Engineer: Loops offer a binder exposed backbone that needs hydrogen-bond partners, alongside rings and greasy side chains that need cover. How does a nanobody supply both at a mostly loop-built site on this bacterial zinc finger CHC2-type domain-containing protein?

The target sequence: MIEAPWTDAQVENLNRWQQSGHVHPFTCPNHHDASRVLIAKPDGWHCPGCEYTQTWAHAGMVLGPPPDPFQGLRR

The starting nanobody: QVQLQESGGGLVQAGGSLRLSCAASGNIDSNYSGGWYRQAPGKEREFVASITRGGNANYADSVKGRFTISRDNAKNTVYLQMNSLKPEDTAVYYCAVIVWSRYEPGTYDAYWGQGTQVTVSS

Backbone model:
């Protein structure tokens, strides 16, 4: 895991993960009607719908999302 | 466990249209990429189209401009609208989905439908 504070490049990659449209985004554990998709800032994850924050990220996420593997599927 | 059911295949004359549906059931929500592959007799299976959770679509060059992929997240269903069909589009069409893990970031499971025959006569 990678503890905040994060560099600008890490923040950008984390938000690319959340906005990629294919990987499962990191979400707030609290139940509420507003978006639960966390937003990365230099000091950590922030929920747009409540006060939830988290100061660490999975190390692989700070590199940005993998490409969508659909075109490489084998059965 | 996810189950996929294709429908909408059949026989159509060249220049015609068909709409394929792929309904996903089981332990699934909208966090998947879905799409279609096809396999014609004597050929290898090929990518046709895909659509991500966020709605980004990709197409094989051979179908661009003729086929449109879409999804209905409330029904967990992926659609392939096939227009201006040609005899070379004749194949078994397989739905597939990639279900992304919420627990192990960047990992996924893949699921396949049984296939539906599309036959385009001249």
């Amino acid at each position: 895991m990678i503890e905040a504070p994060w560099t600008d490049a890490q923040v950008e990659n984390l938000n690319r993960w959340q906005q990629s449209g294919h990987v499962h985004p990191f979400t707030c554990p609290n139940h509420h009607d507003a978006s639960r998709v966390l937003i990365a800032k230099p000091d950590g994850w922030h929920c747009p719908g409540c006060e939830y924050t988290q100061t660490w990220a999975h190390a692989g996420m700070v590199l940005g999302p993998p490409p969508d593997p659909f075109q490489g599927l084998r059965r | 466990q996810v189950q996929l059911q294709e429908s909408g295949g059949g026989l159509v004359q060249a220049g015609g249209s068909l709409r394929l549906s792929c309904a996903a059931s089981g332990n699934i929500d909208s966090n998947y990429s879905g799409g279609w592959y096809r396999q014609a007799p004597g050929k290898e299976r090929e990518f046709v189209a895909s659509i991500t959770r966020g709605g980004n679509a990709n197409y094989a060059d051979s179908v661009k401009g003729r086929f449109t992929i879409s999804r209905d997240n409330a029904k967990n269903t992926v659609y392939l609208q096939m227009n201006s069909l040609k005899p070379e589009d004749t194949a078994v069409y397989y739905c597939a989905v990639i279900v992304w893990s919420r627990y192990e970031p960047g990992t996924y499971d893949a699921y396949w439908g049984q296939g539906t025959q599309v036959t385009v006569s001249s």

Analyst: Its framework and CDR3 surround the target's Pro69, Phe70 and Leu73, while its CDR loops meet the target's Gly21 to Pro25. Numbering is sequential along each chain, with no antibody scheme. All structures and outcomes here come from a structural model, so they are plausible predictions that no measurement has verified.

Engineer: What does the binder's Arg53 to Ser do in CDR2?

Analyst: It is predicted to be neutral, so the starting design stays. Arginine hydrogen-bonds to the target's Gly21 and Val23 backbone and rests on Pro25, whereas serine only grazes Gly21 and His22. A new contact between the binder's Tyr94 and the target's Arg75 may compensate.

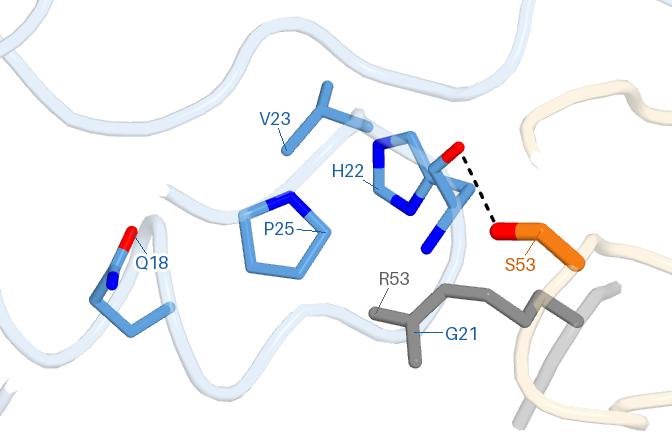
Arg53 to Ser near Gly21, Val23 and Pro25, with the old side chain gray, the new one orange and target residues blue. Here and below, any dashes link polar atoms that lie close in one sampled model; some don't hold up in repeat predictions, and the text doesn't count them.

Engineer: And Ile98 to Val in CDR3?

Analyst: The model predicts it is tolerated, without a gain, so isoleucine stays. Both branched hydrophobic side chains cover the target's Pro69, Phe70 and Leu73, suggesting that the extra carbon is dispensable.

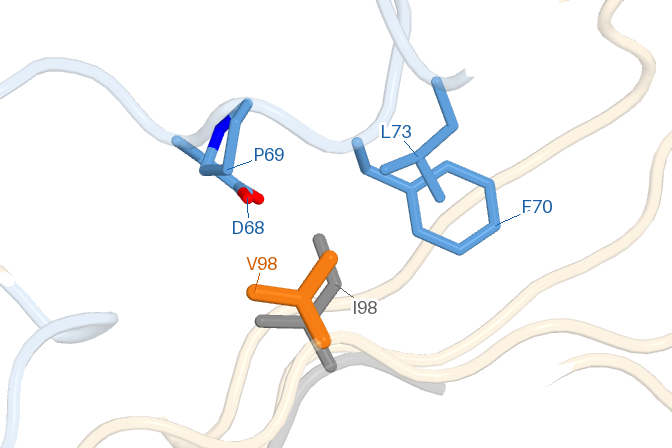
Ile98 to Val beside the target's Pro69, Phe70 and Leu73.

Engineer: What about Gly54 to Tyr in CDR2?

Analyst: This mutant is predicted to bind more weakly. Tyrosine reaches the target's Gln18 backbone and lies against Gln19 and Gly21, but glycine's backbone hydrogen bond to Gly21 disappears. The binder's Asn31 and Thr52 also lose hydrogen bonds, so the ring may unsettle its neighbors.

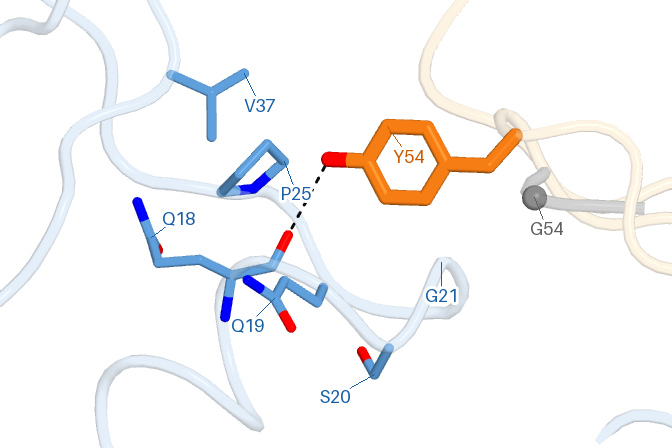
Gly54 to Tyr near the target's Gln18, Gln19 and Gly21.

Engineer: Suppose CDR3 takes Ala96 to Gly, Pro105 to Tyr and Tyr108 to Leu.

Analyst: Together they are predicted to be severely damaging. The original residues touch, respectively, the target's Phe70, its Trp17, His58 and Met61 patch, and its Pro69. The mutant has no reliable placement, so the blame cannot be divided.

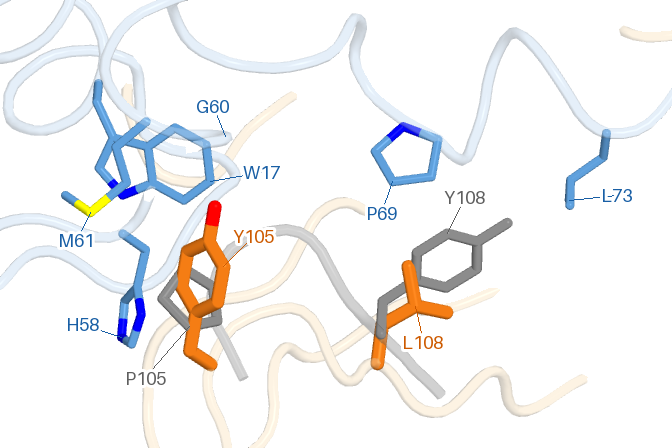
Pro105 to Tyr and Tyr108 to Leu, with the target's Trp17, His58, Met61 and Pro69.

Engineer: How about Gly35 to Leu in CDR1, with Gly54 to Ala?

Analyst: The pair is predicted to be strongly deleterious, leaving the binding arrangement uncertain. Gly35 sits just by the target's Phe70, and Gly54 bonds to its Gly21. Added bulk could crowd either spot.

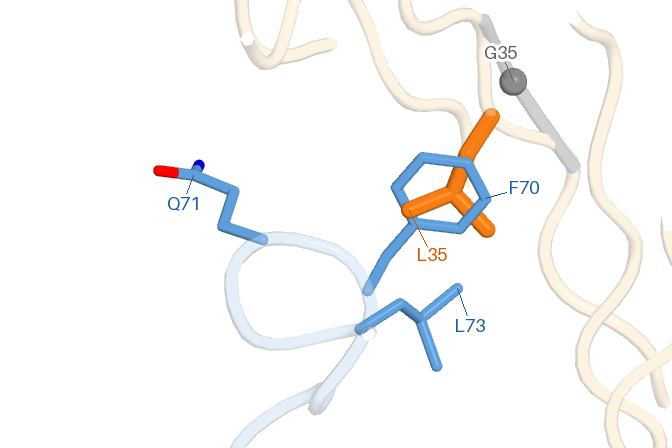
Gly35 to Leu, overlaid on the earlier complex near the target's Phe70, Gln71 and Leu73.

Engineer: What comes of Asn31 to His in CDR1 and Glu104 to Ile in CDR3?

Analyst: They are predicted to be beneficial, and both enter the best design so far. Histidine gives up asparagine's hydrogen bond to the target's His24 but lies against both His24 and Pro25, plausibly a good setting for a ring. Neither residue at 104 contacts the target consistently, yet that mutation could still contribute.

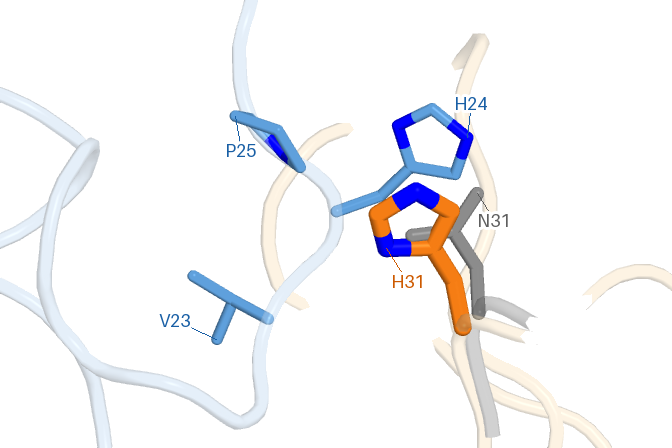
Asn31 to His beside the target's His24 and Pro25.

Engineer: From there, what of His31 back to Asn, with Tyr108 to Arg?

Analyst: Much weaker binding is predicted, with no dependable docking. Rings leave the target's His24, Pro25 and Pro69. Since the starting design accommodates Asn31, I suspect the charged arginine beside nonpolar Pro69, though it is not isolated.

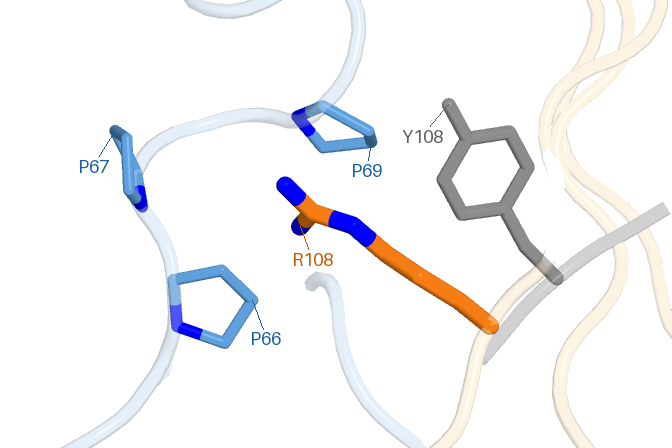
Tyr108 to Arg near the target's Pro66, Pro67 and Pro69.

Engineer: Consider Thr52 to Asn and Gly54 to Arg in CDR2, plus Trp100 to Tyr in CDR3.

Analyst: This combination is predicted to be advantageous and becomes the best design so far. Residue 52 moves from the target's His22 and Asp68 to Gly21. Arginine trades glycine's Gly21 bond for hydrogen bonds to Gln19, including its backbone. Tyrosine keeps His22 and Val23 and adds His24, giving up tryptophan's proline contacts and His22 backbone bond. The binder's Asp29 and Arg53 also gain hydrogen bonds, so a better polar fit may explain the shared gain.

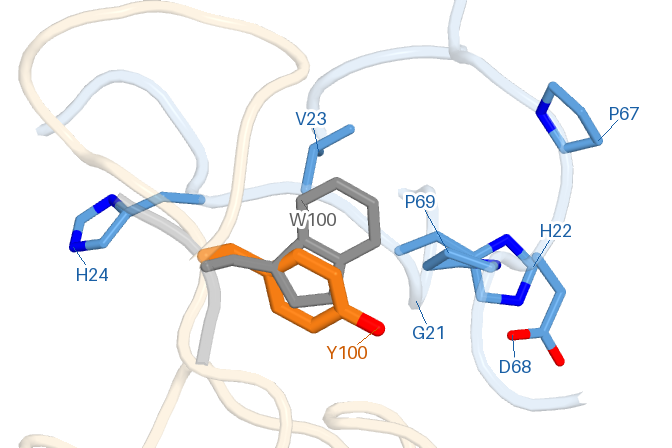
Trp100 to Tyr beside the target's His22, Val23 and His24.

Engineer: What happens with Arg53 to Gln and Asn58 to Asp in CDR2, and Gly106 to Ala in CDR3?

Analyst: The prediction is deleterious. Glutamine lacks arginine's bonds to the target's Gln18 and Ser20 backbone. Aspartate puts negative charge near the target's Asp68, which asparagine only brushes, and probably repels it. Alanine's added contact with Pro66 does not rescue the set.

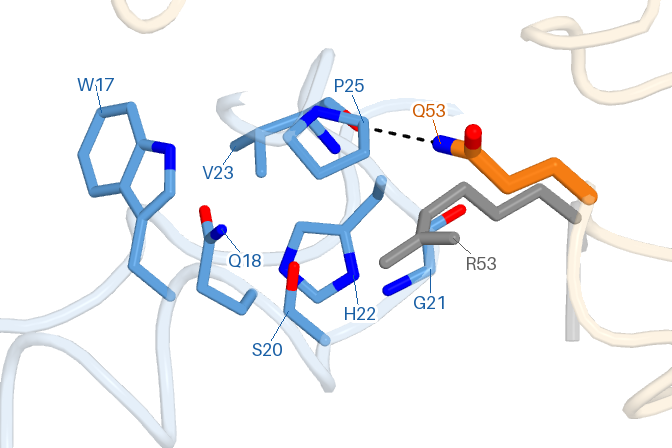
Arg53 to Gln near the target's Gln18, Ser20, Gly21 and Val23.

Engineer: And Gly34 to Trp alone, in CDR1?

Analyst: It is predicted to be highly damaging. Like glycine, tryptophan hardly reaches the target's Phe70. Meanwhile the binder's Phe47 loses Phe70, Tyr37 loses its Gln71 bond and Asp29 its His24 bond, suggesting that the bulk distorts the binding face.

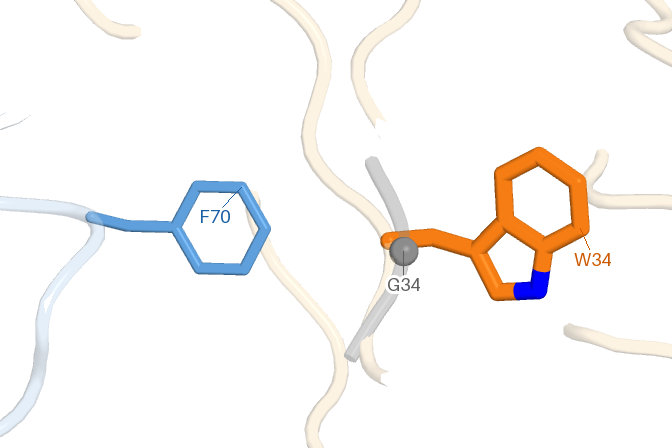
Gly34 to Trp near the target's Phe70.

Engineer: How do Arg53 to Lys, Arg54 to Lys and Tyr100 to Phe fare?

Analyst: The mutant is predicted to bind far more weakly. The lysines keep the charge but lose several of the arginines' hydrogen bonds along the target's Gln18 to Val23. Phenylalanine still covers His22 and Val23 and adds Pro66 and Pro69. Charge alone apparently isn't enough, although the missing tyrosine hydroxyl may also matter.

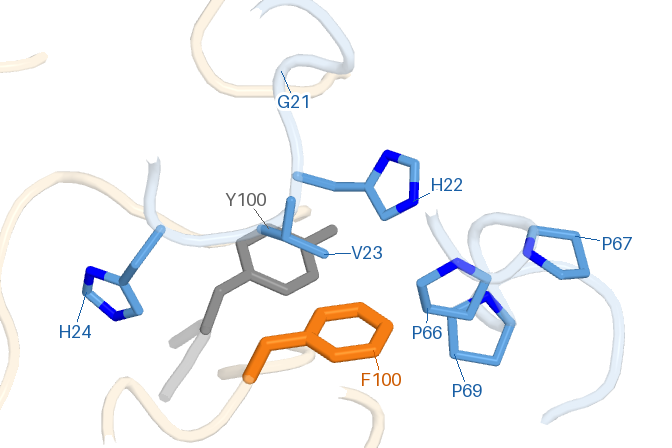
Tyr100 to Phe among the target's His22, Val23, His24, Pro66 and Pro69.

Engineer: Take Ser50 to Val in CDR2, with Tyr103 to Arg and Tyr108 to Trp in CDR3.

Analyst: A large deleterious effect is predicted, and the model cannot place the binder with confidence. Ser50 touches the target's Phe70 and Tyr108 its Pro69, while Tyr103 has no lasting partner. Larger side chains at 50 and 108 might overfill those spaces.

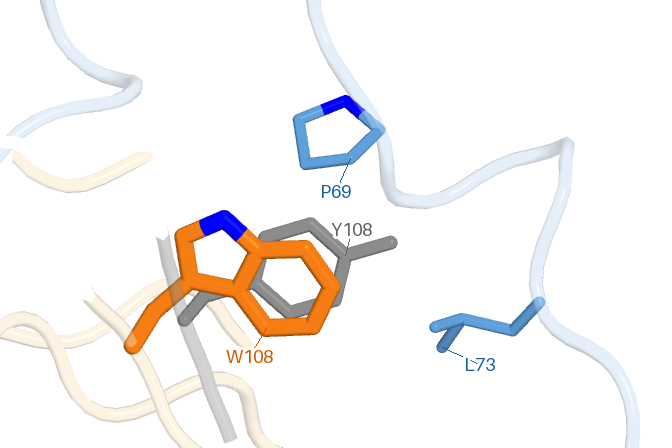
Tyr108 to Trp, overlaid on the earlier complex near the target's Pro69 and Leu73.

Engineer: What about Arg54 to Thr, Gly106 to Phe and Tyr108 to Phe?

Analyst: Overall they are predicted to be neutral and are not kept. Threonine touches the target's Gly21 but loses Gln19. Phe106 settles against Trp17, Gly60 and Pro66, where glycine makes little contact, and Phe108 keeps Pro69. The new hydrophobic contact may offset the lost hydrogen bonds.

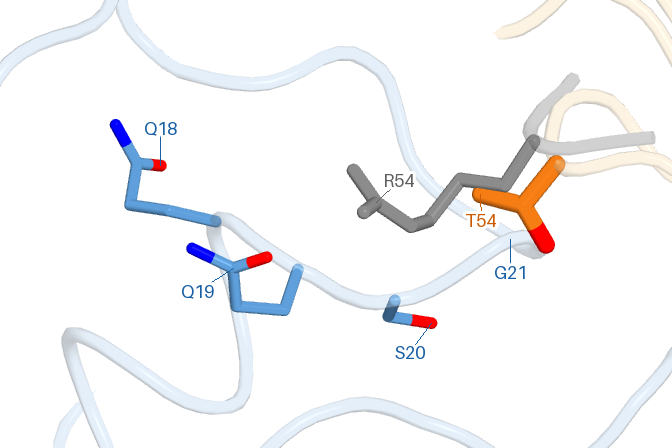
Arg54 to Thr near the target's Gln19, Ser20 and Gly21.

Engineer: And Arg53 to Ser in the present background?

Analyst: Here it is predicted to be beneficial, and it joins the best design so far. Serine abandons arginine's wider reach but hydrogen-bonds to the target's Gly21 backbone through both its own backbone and its hydroxyl. The binder's Asn52 gains a bond to the target's Ser20 backbone. The same mutation is neutral in the starting design, so the changed neighbors probably position serine better.

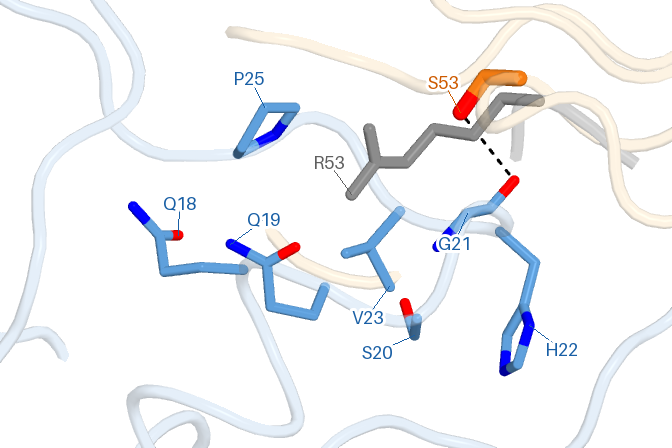
Arg53 to Ser beside the target's Ser20, Gly21 and Val23.

Engineer: What does Tyr100 to Gln do?

Analyst: It is predicted to be very damaging. Tyrosine now spans the target's His22, Val23, His24 and Pro69. Glutamine gains a bond to the His22 backbone but loses His24 and Pro69, suggesting that a broad ring matters more here than another hydrogen bond.

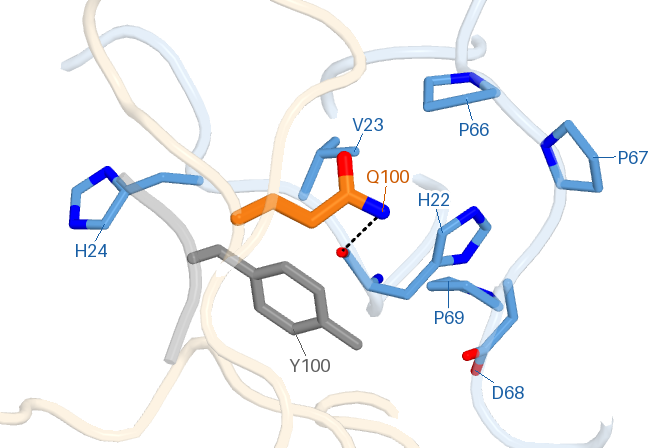
Tyr100 to Gln near the target's His22, Val23, His24 and Pro69.

Engineer: How about Arg54 to Gly, with Arg102 to Leu in CDR3?

Analyst: This pair is predicted to bind much more weakly. Glycine loses the target's Gln19 and scarcely meets Gly21, while leucine touches His24 as arginine does. The clearest loss is at 54, but both positive charges go, and either mutation could be responsible.

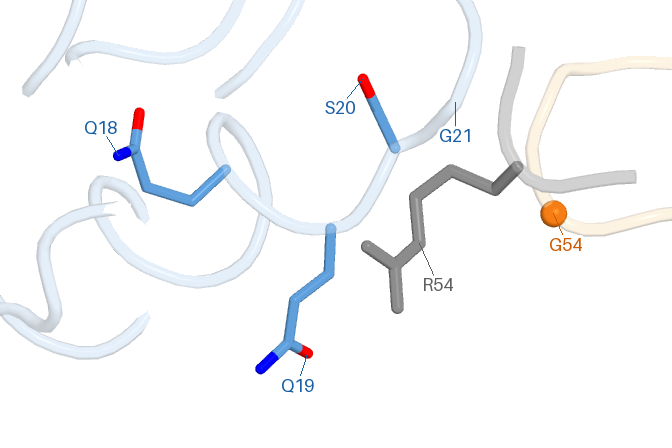
Arg54 to Gly near the target's Gln19 and Gly21.

Engineer: Suppose we take Ser50 to Gly, Ser53 to Ala and Ile98 to Met.

Analyst: They are predicted to be strongly deleterious, and the binder shifts on the target. Glycine largely lets go of the target's Phe70, alanine lacks serine's hydroxyl bond to Gly21, and methionine keeps Pro69 and Phe70 but loses Leu73. Both parts of the site appear to loosen.

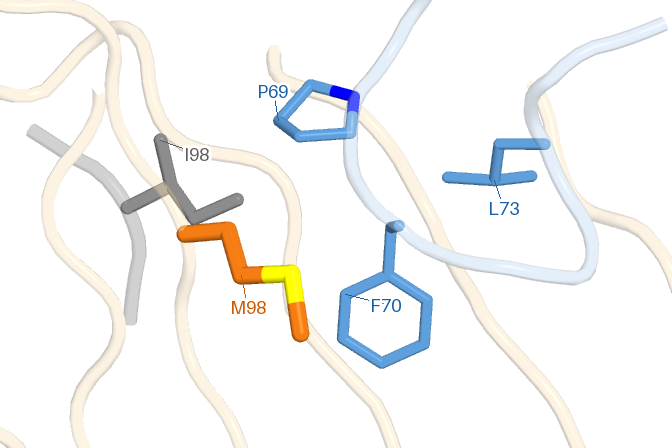
Ile98 to Met beside the target's Pro69, Phe70 and Leu73.

Engineer: What of Arg102 to Ser, Pro105 to Thr and Ala110 to Gly, all in CDR3?

Analyst: Severe damage is predicted, with no trustworthy complex to inspect. Arg102 normally meets the target's His24 and Pro105 its Trp17 and His58, while Ala110 skims Leu73. Removing proline and adding glycine may also make the loop too flexible.

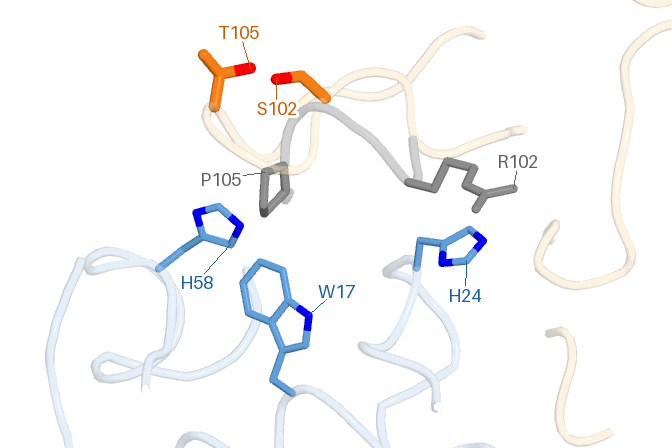
Pro105 to Thr and Arg102 to Ser, overlaid on the earlier complex near the target's Trp17, His24 and His58.

Engineer: And Ser101 to Asn in CDR3?

Analyst: It is predicted to be tolerated, with no advantage, so serine stays. Either residue only brushes the target's His24, which fits a peripheral position.

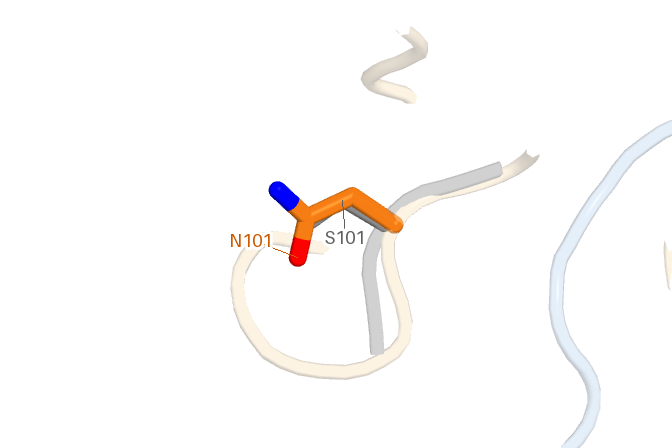
Ser101 to Asn, with no target residue near enough to draw.

Engineer: Which design comes out best overall?

Analyst: The one carrying Asn31 to His, Thr52 to Asn, Arg53 to Ser, Gly54 to Arg, Trp100 to Tyr and Glu104 to Ile. It is predicted to bind far more tightly than the start, with a confidently modelled interface.

Its sequence: QVQLQESGGGLVQAGGSLRLSCAASGNIDSHYSGGWYRQAPGKEREFVASINSRGNANYADSVKGRFTISRDNAKNTVYLQMNSLKPEDTAVYYCAVIVYSRYIPGTYDAYWGQGTQVTVSS

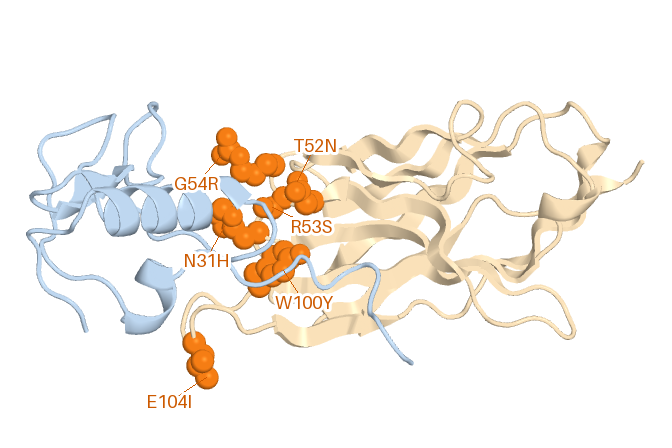
The final complex, with the target pale blue, the binder pale orange and side chains that differ from the start as orange spheres.

Engineer: So what does this target want from a binder?

Analyst: The predictions favor a snug, largely hydrophobic cradle for the target's Pro69, Phe70 and Leu73: aromatics at binder positions 37, 47, 108 and 112, a branched residue at 98, and small ones at 50 and 96. Tyr37 also hydrogen-bonds to that stretch's backbone, and Pro105 covers the target's Trp17 and His58.

Along the target's Gln19 to Gly21, they favor hydrogen-bond donors, with Asn52, Ser53 and Arg54 working together. Around its His22 to Pro25, they favor rings at binder positions 31 and 100.

They disfavor tryptophan at 34, tyrosine at 54 and glutamine at 100. Less certainly, since these come from combined mutations, they argue against bulk at 35, acid near the target's Asp68, replacing Pro105, and straying from tyrosine or phenylalanine at 108.